Side-chain swaps in a minibinder against a bacterial copper-binding protein

The target was a bacterial copper-binding protein.

Target sequence: MKRRRFWGLLLAVPVLAGCFSSDPAGSDGGDADVIIDMTADLTYSPAAATARVGETVRWVNRSNVPHTVTADPDLAANAQSTLLPEGAAPFDSGLIDAGGSYAHTFTVPGTYRYFCRPHEGAGMIATIVVSE

Starting binder sequence: SLRPFETVLEIAKEDPNLQYYVFEMKSILEIAKRKGPAIGMISLRAFLKGMPPNEAEEVLRKLEERLQ

Predicted starting complex, target first:
């Protein structure tokens, strides 16, 4: 049993749908169907989101601190910080500067867990459930 | 300066109990390089705060010894 930083985060990550974003943002053919904010408090907002297969999610950095959107077990300090459905390729935005954004179109259904590389230890981790 | 960021990365690389922090610290150092030490310090403080307290205390002690 390898020593994992995630043991300290287990208590601070309730899966609450405080602000579920299930509505497609770009239903009329816009740029994104779901918008997720990256915040100065080192969070994704909402931290639990949904999308459908084929929908595009856009993360927007609303802070002055660079963030990433990363779903790649090779880049995580803690394996529990990330999760990919079977068949899904890993992804990593790299650093997104203030006011920048990153978009990803989901083609494989399932539950994704993703994290911010520089802020994984701070608990900057979120989920998105992609349904058919 | 970048020295606190580089030093914490060195500490993580040298200690078998801290080596899984290396990728996170590399990302924090990249922030400090691109946006300056003040912005990087936001991330470094959050990193240290997120560690188990005994690990954070050990890292801080080693950092203080090396930065004198």
């Amino acid at each position: 049993m390898k020593r994992r930083r995630f043991w300290g985060l287990l208590l601070a990550v309730p899966v609450l749908a405080g602000c579920f974003s299930s509505d497609p943002a770009g239903s009329d053919g816009g740029d994104a169907d779901v918008i997720i904010d990256m915040t100065a408090d080192l969070t994704y907002s909402p931290a639990a989101a949904t999308a459908r297969v084929g929908e595009t999610v856009r993360w927007v950095n609303r802070s002055n601190v660079p963030h990433t959107v990363t779903a790649d077990p090779d880049l995580a300090a803690n394996a529990q910080s990330t999760l990919l459905p079977e068949g899904a390729a890993p992804f990593d935005s790299g650093l997104i500067d203030a006011g920048g954004s990153y978009a990803h179109t989901f083609t494989v259904p399932g539950t994704y867990r993703y994290f911010c590389r520089p802020h994984e230890g701070a608990g900057m981790i979120a989920t998105i459930v992609v349904s058919e | 300066s970048l020295r606190p960021f580089e030093t914490v990365l060195e500490i993580a690389k040298e200690d078998p109990n801290l080596q899984y922090y290396v990728f996170e610290m590399k990302s924090i150092l990249e922030i400090a390089k691109r946006k300056g030490p003040a912005i990087g310090m936001i991330s470094l403080r959050a990193f240290l705060k997120g560690m188990p307290p005994n690990e954070a205390e050990e890292v801080l002690r080693k950092l203080e010894e090396r930065l004198q």

Every structure and binding effect here was computed rather than measured, so treat each as a plausible guess.

As a result of G50Y, predicted affinity decreased sharply. Gly50, in the binder's third helix, had only grazed the target's Gly121, and with tyrosine there the binder could not be placed reliably. There may have been no room for a side chain. The starting design remained the baseline.

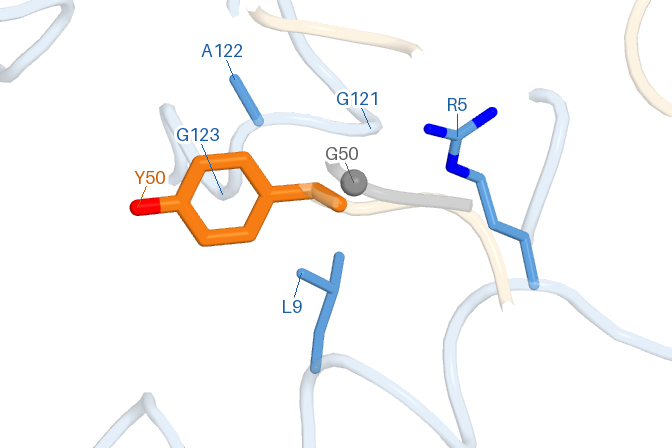
G50Y laid onto the earlier pose near target Arg5, Gly121 and Ala122, with the old residue gray, the new one orange and the target's residues blue. Here and below, any dashes link polar atoms that lie close in one sampled model; only those that persist from model to model count as bonds in the text.

Taken on its own, Y20M appeared to favor binding in the prediction. Tyr20, in the binder's second helix, had rested against the target's Arg4 and Arg5, whereas methionine lay against its Ala77. A flexible, nonpolar chain plausibly suited that small methyl group. This variant became the baseline.

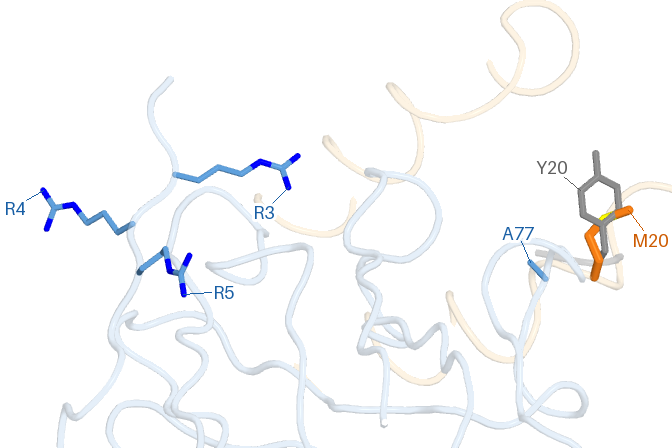
Y20M with target Arg3, Arg4, Arg5 and Ala77.

With M20Y/I28V/E55Y, the modelled affinity of the binder for the target fell steeply, and no dependable complex emerged. Restoring Tyr20 alone would only have recreated the starting design, so suspicion fell on the other swaps. Valine shortened a side chain that had pressed on the target's Pro118, while Glu55, in the binder's fourth helix, had made no lasting contact. None of the swaps was kept.

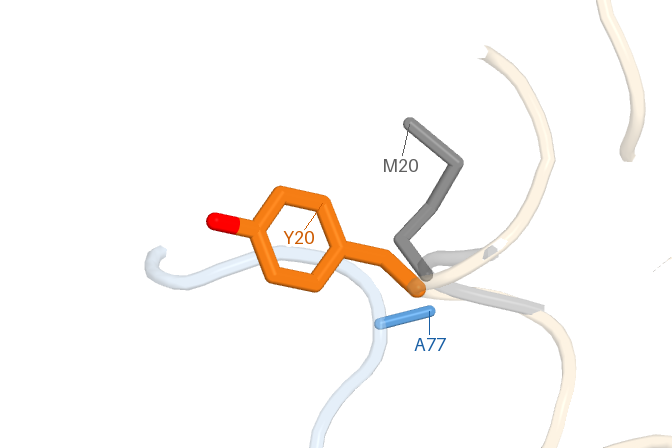
M20Y with target Ala77.

As a result of E24K/I28F, computed affinity decreased greatly, leaving the binding arrangement uncertain. The binder's Glu24 had sat near the target's Glu120, so lysine might have offered a helpful opposite charge. But Glu24 had also hydrogen-bonded to the backbone of Glu120 and Gly121, and lysine cannot accept such bonds. Phenylalanine may equally have crowded the target's Pro118. The baseline stood.

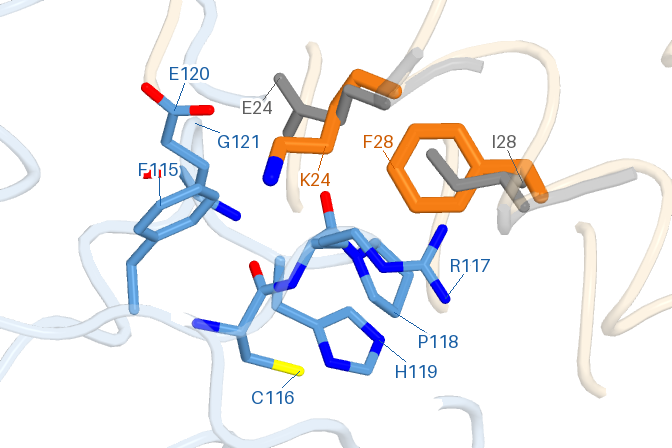
E24K/I28F laid onto the earlier pose beside target Arg117, Pro118, Glu120 and Gly121.

Taken together, Y21F/E24D/E30L appeared to disfavor predicted binding strongly, and the variant was dropped without a convincing fit. Tyr21 had only brushed the target's Ala77, and Glu30 had leaned on its Leu95. Aspartate at 24 kept the negative charge with less reach toward the target backbone, a possible cause that could not be separated from the other two.

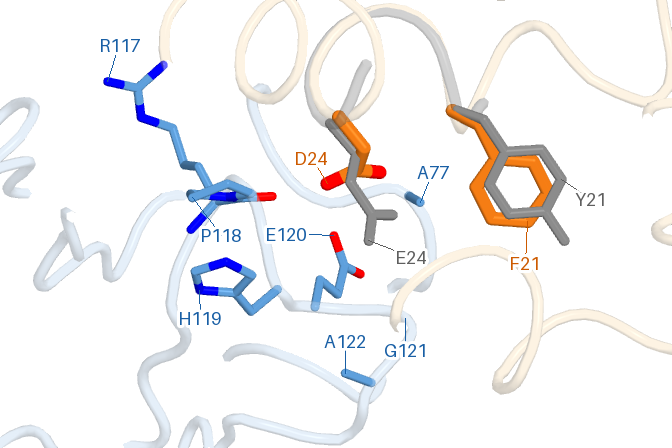
E24D and Y21F laid onto the earlier pose near target Ala77, Pro118 and Glu120.

With K35S, the binder's expected affinity fell. Lys35 had lain against the target's Pro66, while the shorter serine scarcely reached Pro66 or Asp97. Farther along the helix, the binder's Glu24 lost both its packing and its backbone hydrogen bond with the target's Glu120. The baseline kept lysine.

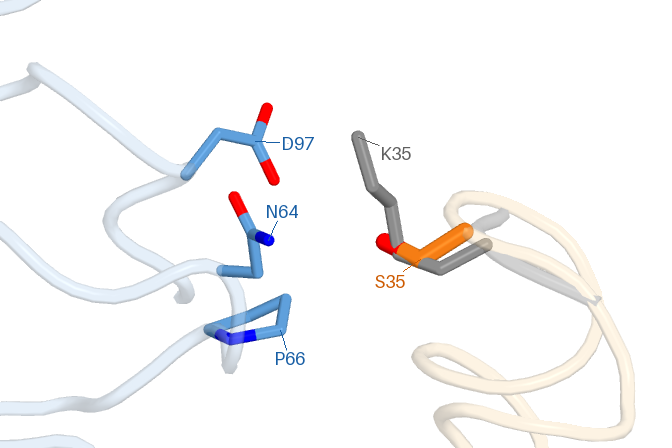
K35S with target Asn64, Pro66 and Asp97.

As a result of M20Y/F23N/E24N, predicted affinity increased greatly. Tyr20 touched the target's Ala77, as methionine had. Asn23 traded phenylalanine's contact with target Leu75 for a hydrogen bond to the backbone of Asp74. Asn24 bonded to the target's Arg117 backbone and to Glu120, putting a neutral amide where two acids had been close. The binder's Ser43 also settled against target His119, and its Phe47 against Glu120 and Gly121. Since tyrosine had earlier trailed methionine, the gain probably came from one or both asparagines. All three swaps entered the baseline.

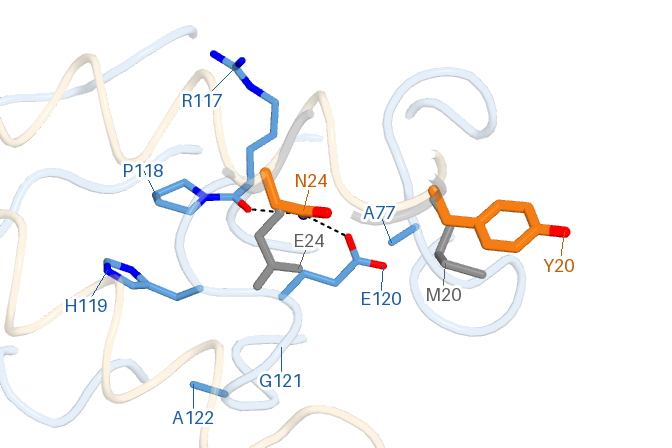
E24N and M20Y with target Ala77, Arg117 and Glu120.

Taken on its own, S43Y appeared to disfavor modelled binding heavily. The binder's Ser43 had been tucked against the target's His119 and hydrogen-bonded to it, and with tyrosine no trustworthy placement was found. The ring was probably too large for a spot suited to a small hydroxyl. Serine stayed.

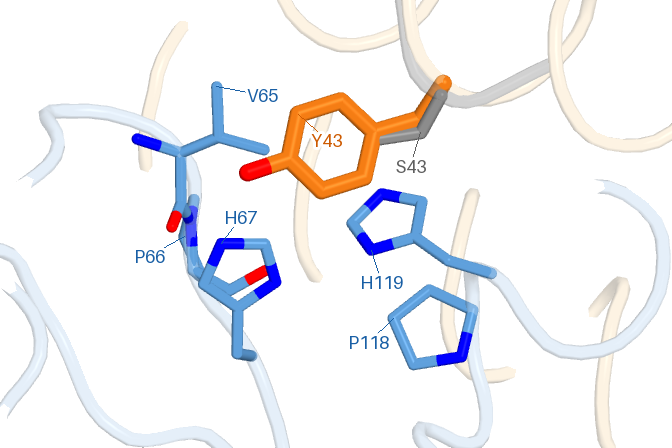
S43Y laid onto the earlier pose near target Val65, Pro66 and His119.

With G50S, computed affinity fell a long way, and the complex was no longer well defined. Gly50 had just skimmed the target's Gly121. Because serine fared badly as tyrosine had, this position seemed to need glycine, perhaps for close approach, although so light a contact did not establish why. Glycine was retained.

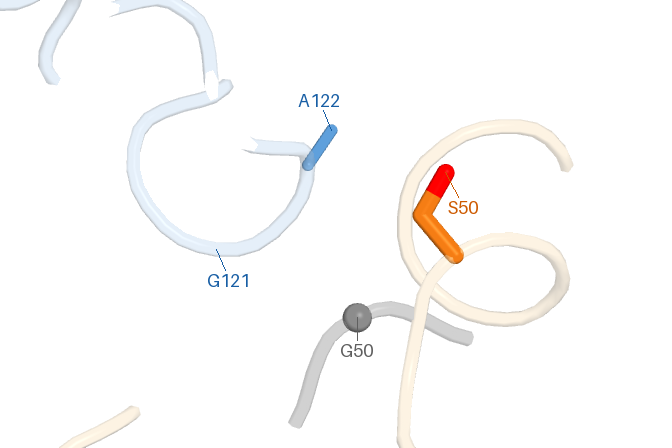
G50S with target Gly121 and Ala122.

After E30V/R34I, predicted affinity held about level. Valine kept position 30 against the target's Leu95. Isoleucine gave up Arg34's salt bridge to target Asp97 and only brushed that area, while the binder's Ile39 picked up target Val65. The bridge was apparently dispensable here, or its loss was offset. The baseline did not change.

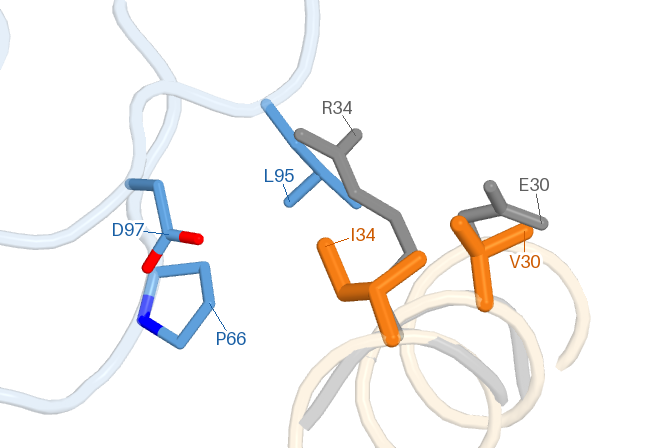
R34I and E30V with target Pro66, Leu95 and Asp97.

Taken as a set, Y21A/I31V/R34V appeared to disfavor computed binding severely. Ala21 lost tyrosine's contact with the target's Ala77, and Val34 lost both Leu95 and the Asp97 salt bridge. Val31 still met target Pro66, Leu95 and Pro118. The binder's Ser27 gained a hydrogen bond to target Arg117, but its Ser43 and Phe47 no longer nestled against His119 and Glu120, respectively. Trimming three side chains at once probably thinned the interface too much, and the variant was discarded.

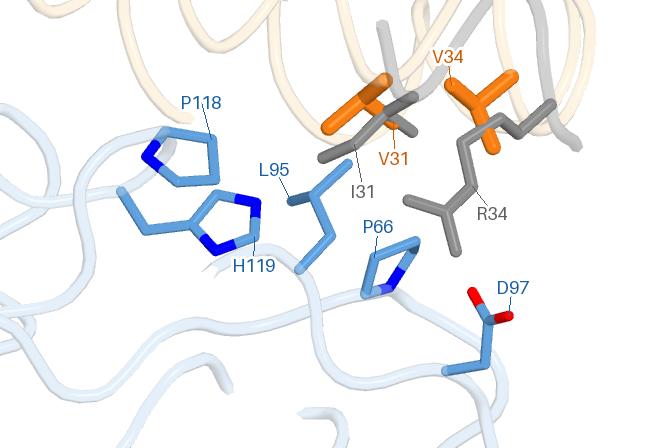
I31V and R34V with target Pro66, Leu95, Asp97 and Pro118.

With L48I, expected affinity stayed roughly where it was. Neither residue at this third-helix position made a lasting contact with the target, and the two are alike in size and hydrophobicity. The baseline kept leucine.

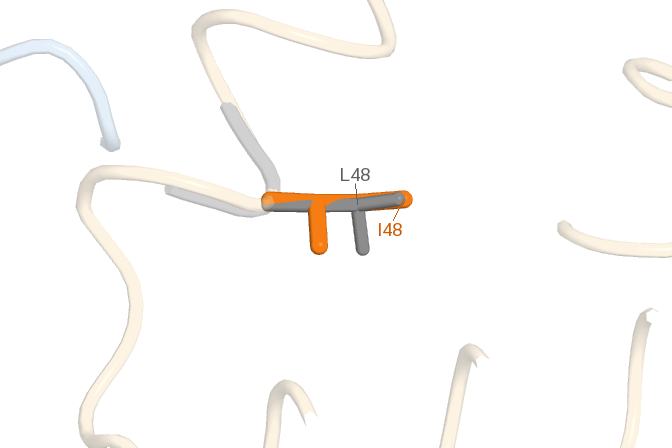
L48I, with no target residue near enough to draw.

As a result of E30N/F47E, modelled affinity decreased markedly, with no reliable docking. Phe47 had covered the target's Glu120 and Gly121, so glutamate would have removed a broad ring and brought like charges together. Asn30 may also have been a poorer partner than glutamate for target Leu95. Neither swap was tested alone or carried forward.

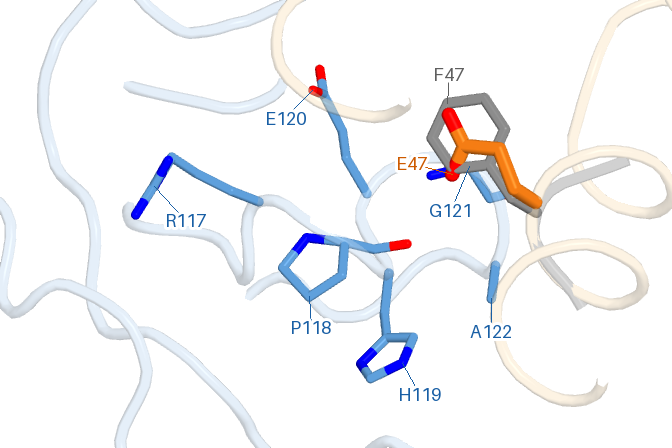
F47E laid onto the earlier pose near target Glu120 and Gly121.

Taken as a pair, Y21K/K35S appeared to favor binding in the prediction. Lys21 only grazed the target's Ala77 and Gly121, where tyrosine had sat against Ala77. Ser35 kept target Pro66 but let go of Asp97. The binder's Ile42 gained target Val65, while its Ser43 and Phe47 lost their packing on the target's His119 to Gly121 stretch. These contacts did not clearly explain the gain. K35S alone had hurt an earlier baseline, so either Lys21 outweighed it or its effect depended on the surrounding sequence. Both swaps joined the baseline.

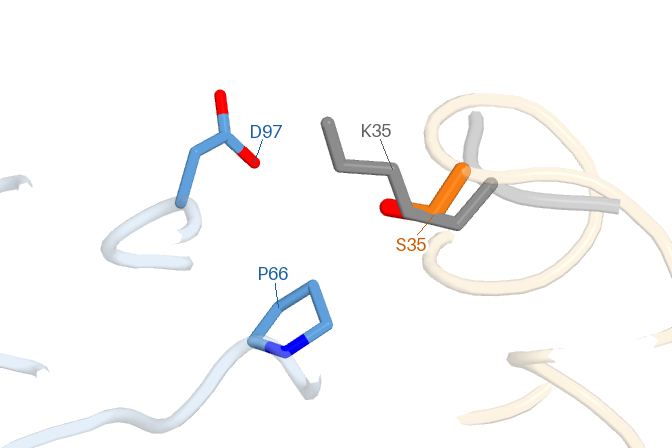
K35S with target Pro66 and Asp97.

With I28T/A46R, predicted affinity fell drastically, and the binder had no clear position on the target. Threonine put a smaller, polar group where Ile28 had met target Pro118. Arginine added bulk and charge where Ala46 had lightly touched target Leu42 and Ala122. Either could have been responsible, and both were left behind.

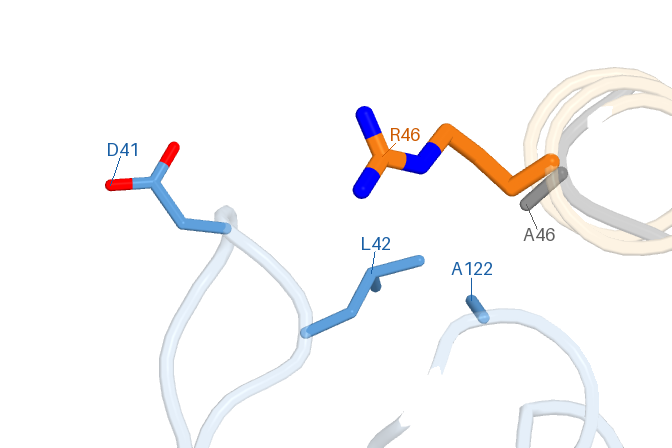
A46R with target Asp41, Leu42 and Ala122.

As a result of I42L/S43H, computed affinity decreased sharply, and the complex could not be modelled with confidence. Leucine reshaped the side chain that had met target Val65, and histidine replaced the serine bonded to target His119. Crowding at 43 would agree with S43Y, though Leu42 may have contributed. The baseline stood.

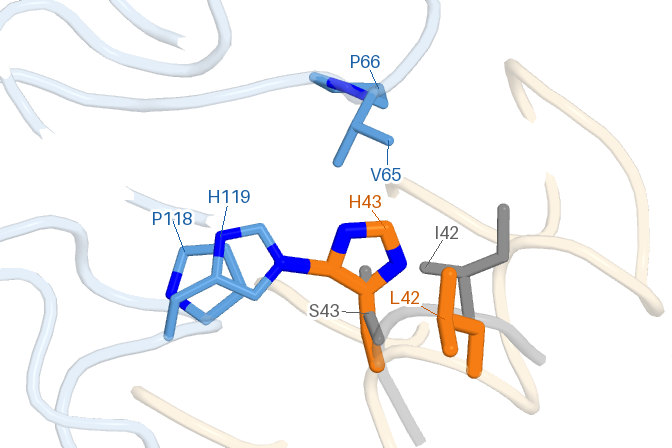
S43H and I42L laid onto the earlier pose near target Val65 and His119.

The best design overall carried Y21K/F23N/E24N/K35S relative to the start. It was predicted to bind far better than the starting design, through a confidently modelled interface.

Final sequence: SLRPFETVLEIAKEDPNLQYKVNNMKSILEIAKRSGPAIGMISLRAFLKGMPPNEAEEVLRKLEERLQ

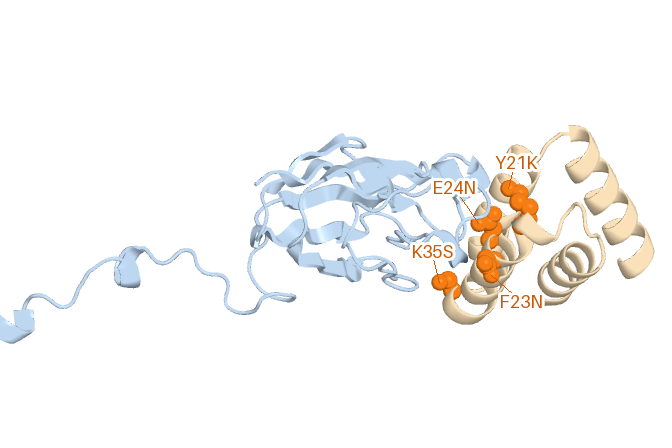
The whole final complex, with the target pale blue, the binder pale orange and the side chains changed by Y21K/F23N/E24N/K35S as orange spheres.

Overall, the predictions favored a binder that covered the target's nonpolar loop residues with its second and third helices. Binder Ser27, Ile28 and Ile31 gathered around target Pro118, while Glu30, Ile31 and Arg34 met Leu95. Binder Ile31 and Ser35 touched Pro66, Ile39 and Ile42 covered Val65, and Tyr20 rested on Ala77. For polar contacts, they favored a neutral amide at 24 facing target Arg117 and Glu120, introduced together with Asn23, and a small hydroxyl at 43 for His119. The salt bridge from Arg34 to target Asp97 looked negotiable.

The predictions argued against replacing Gly50 or putting a ring at 43. Less certainly, because those swaps came in groups, they also discouraged acids at 24 or 47 near target Glu120, replacing Ile28, adding bulk at 46, and shrinking several interface side chains at once.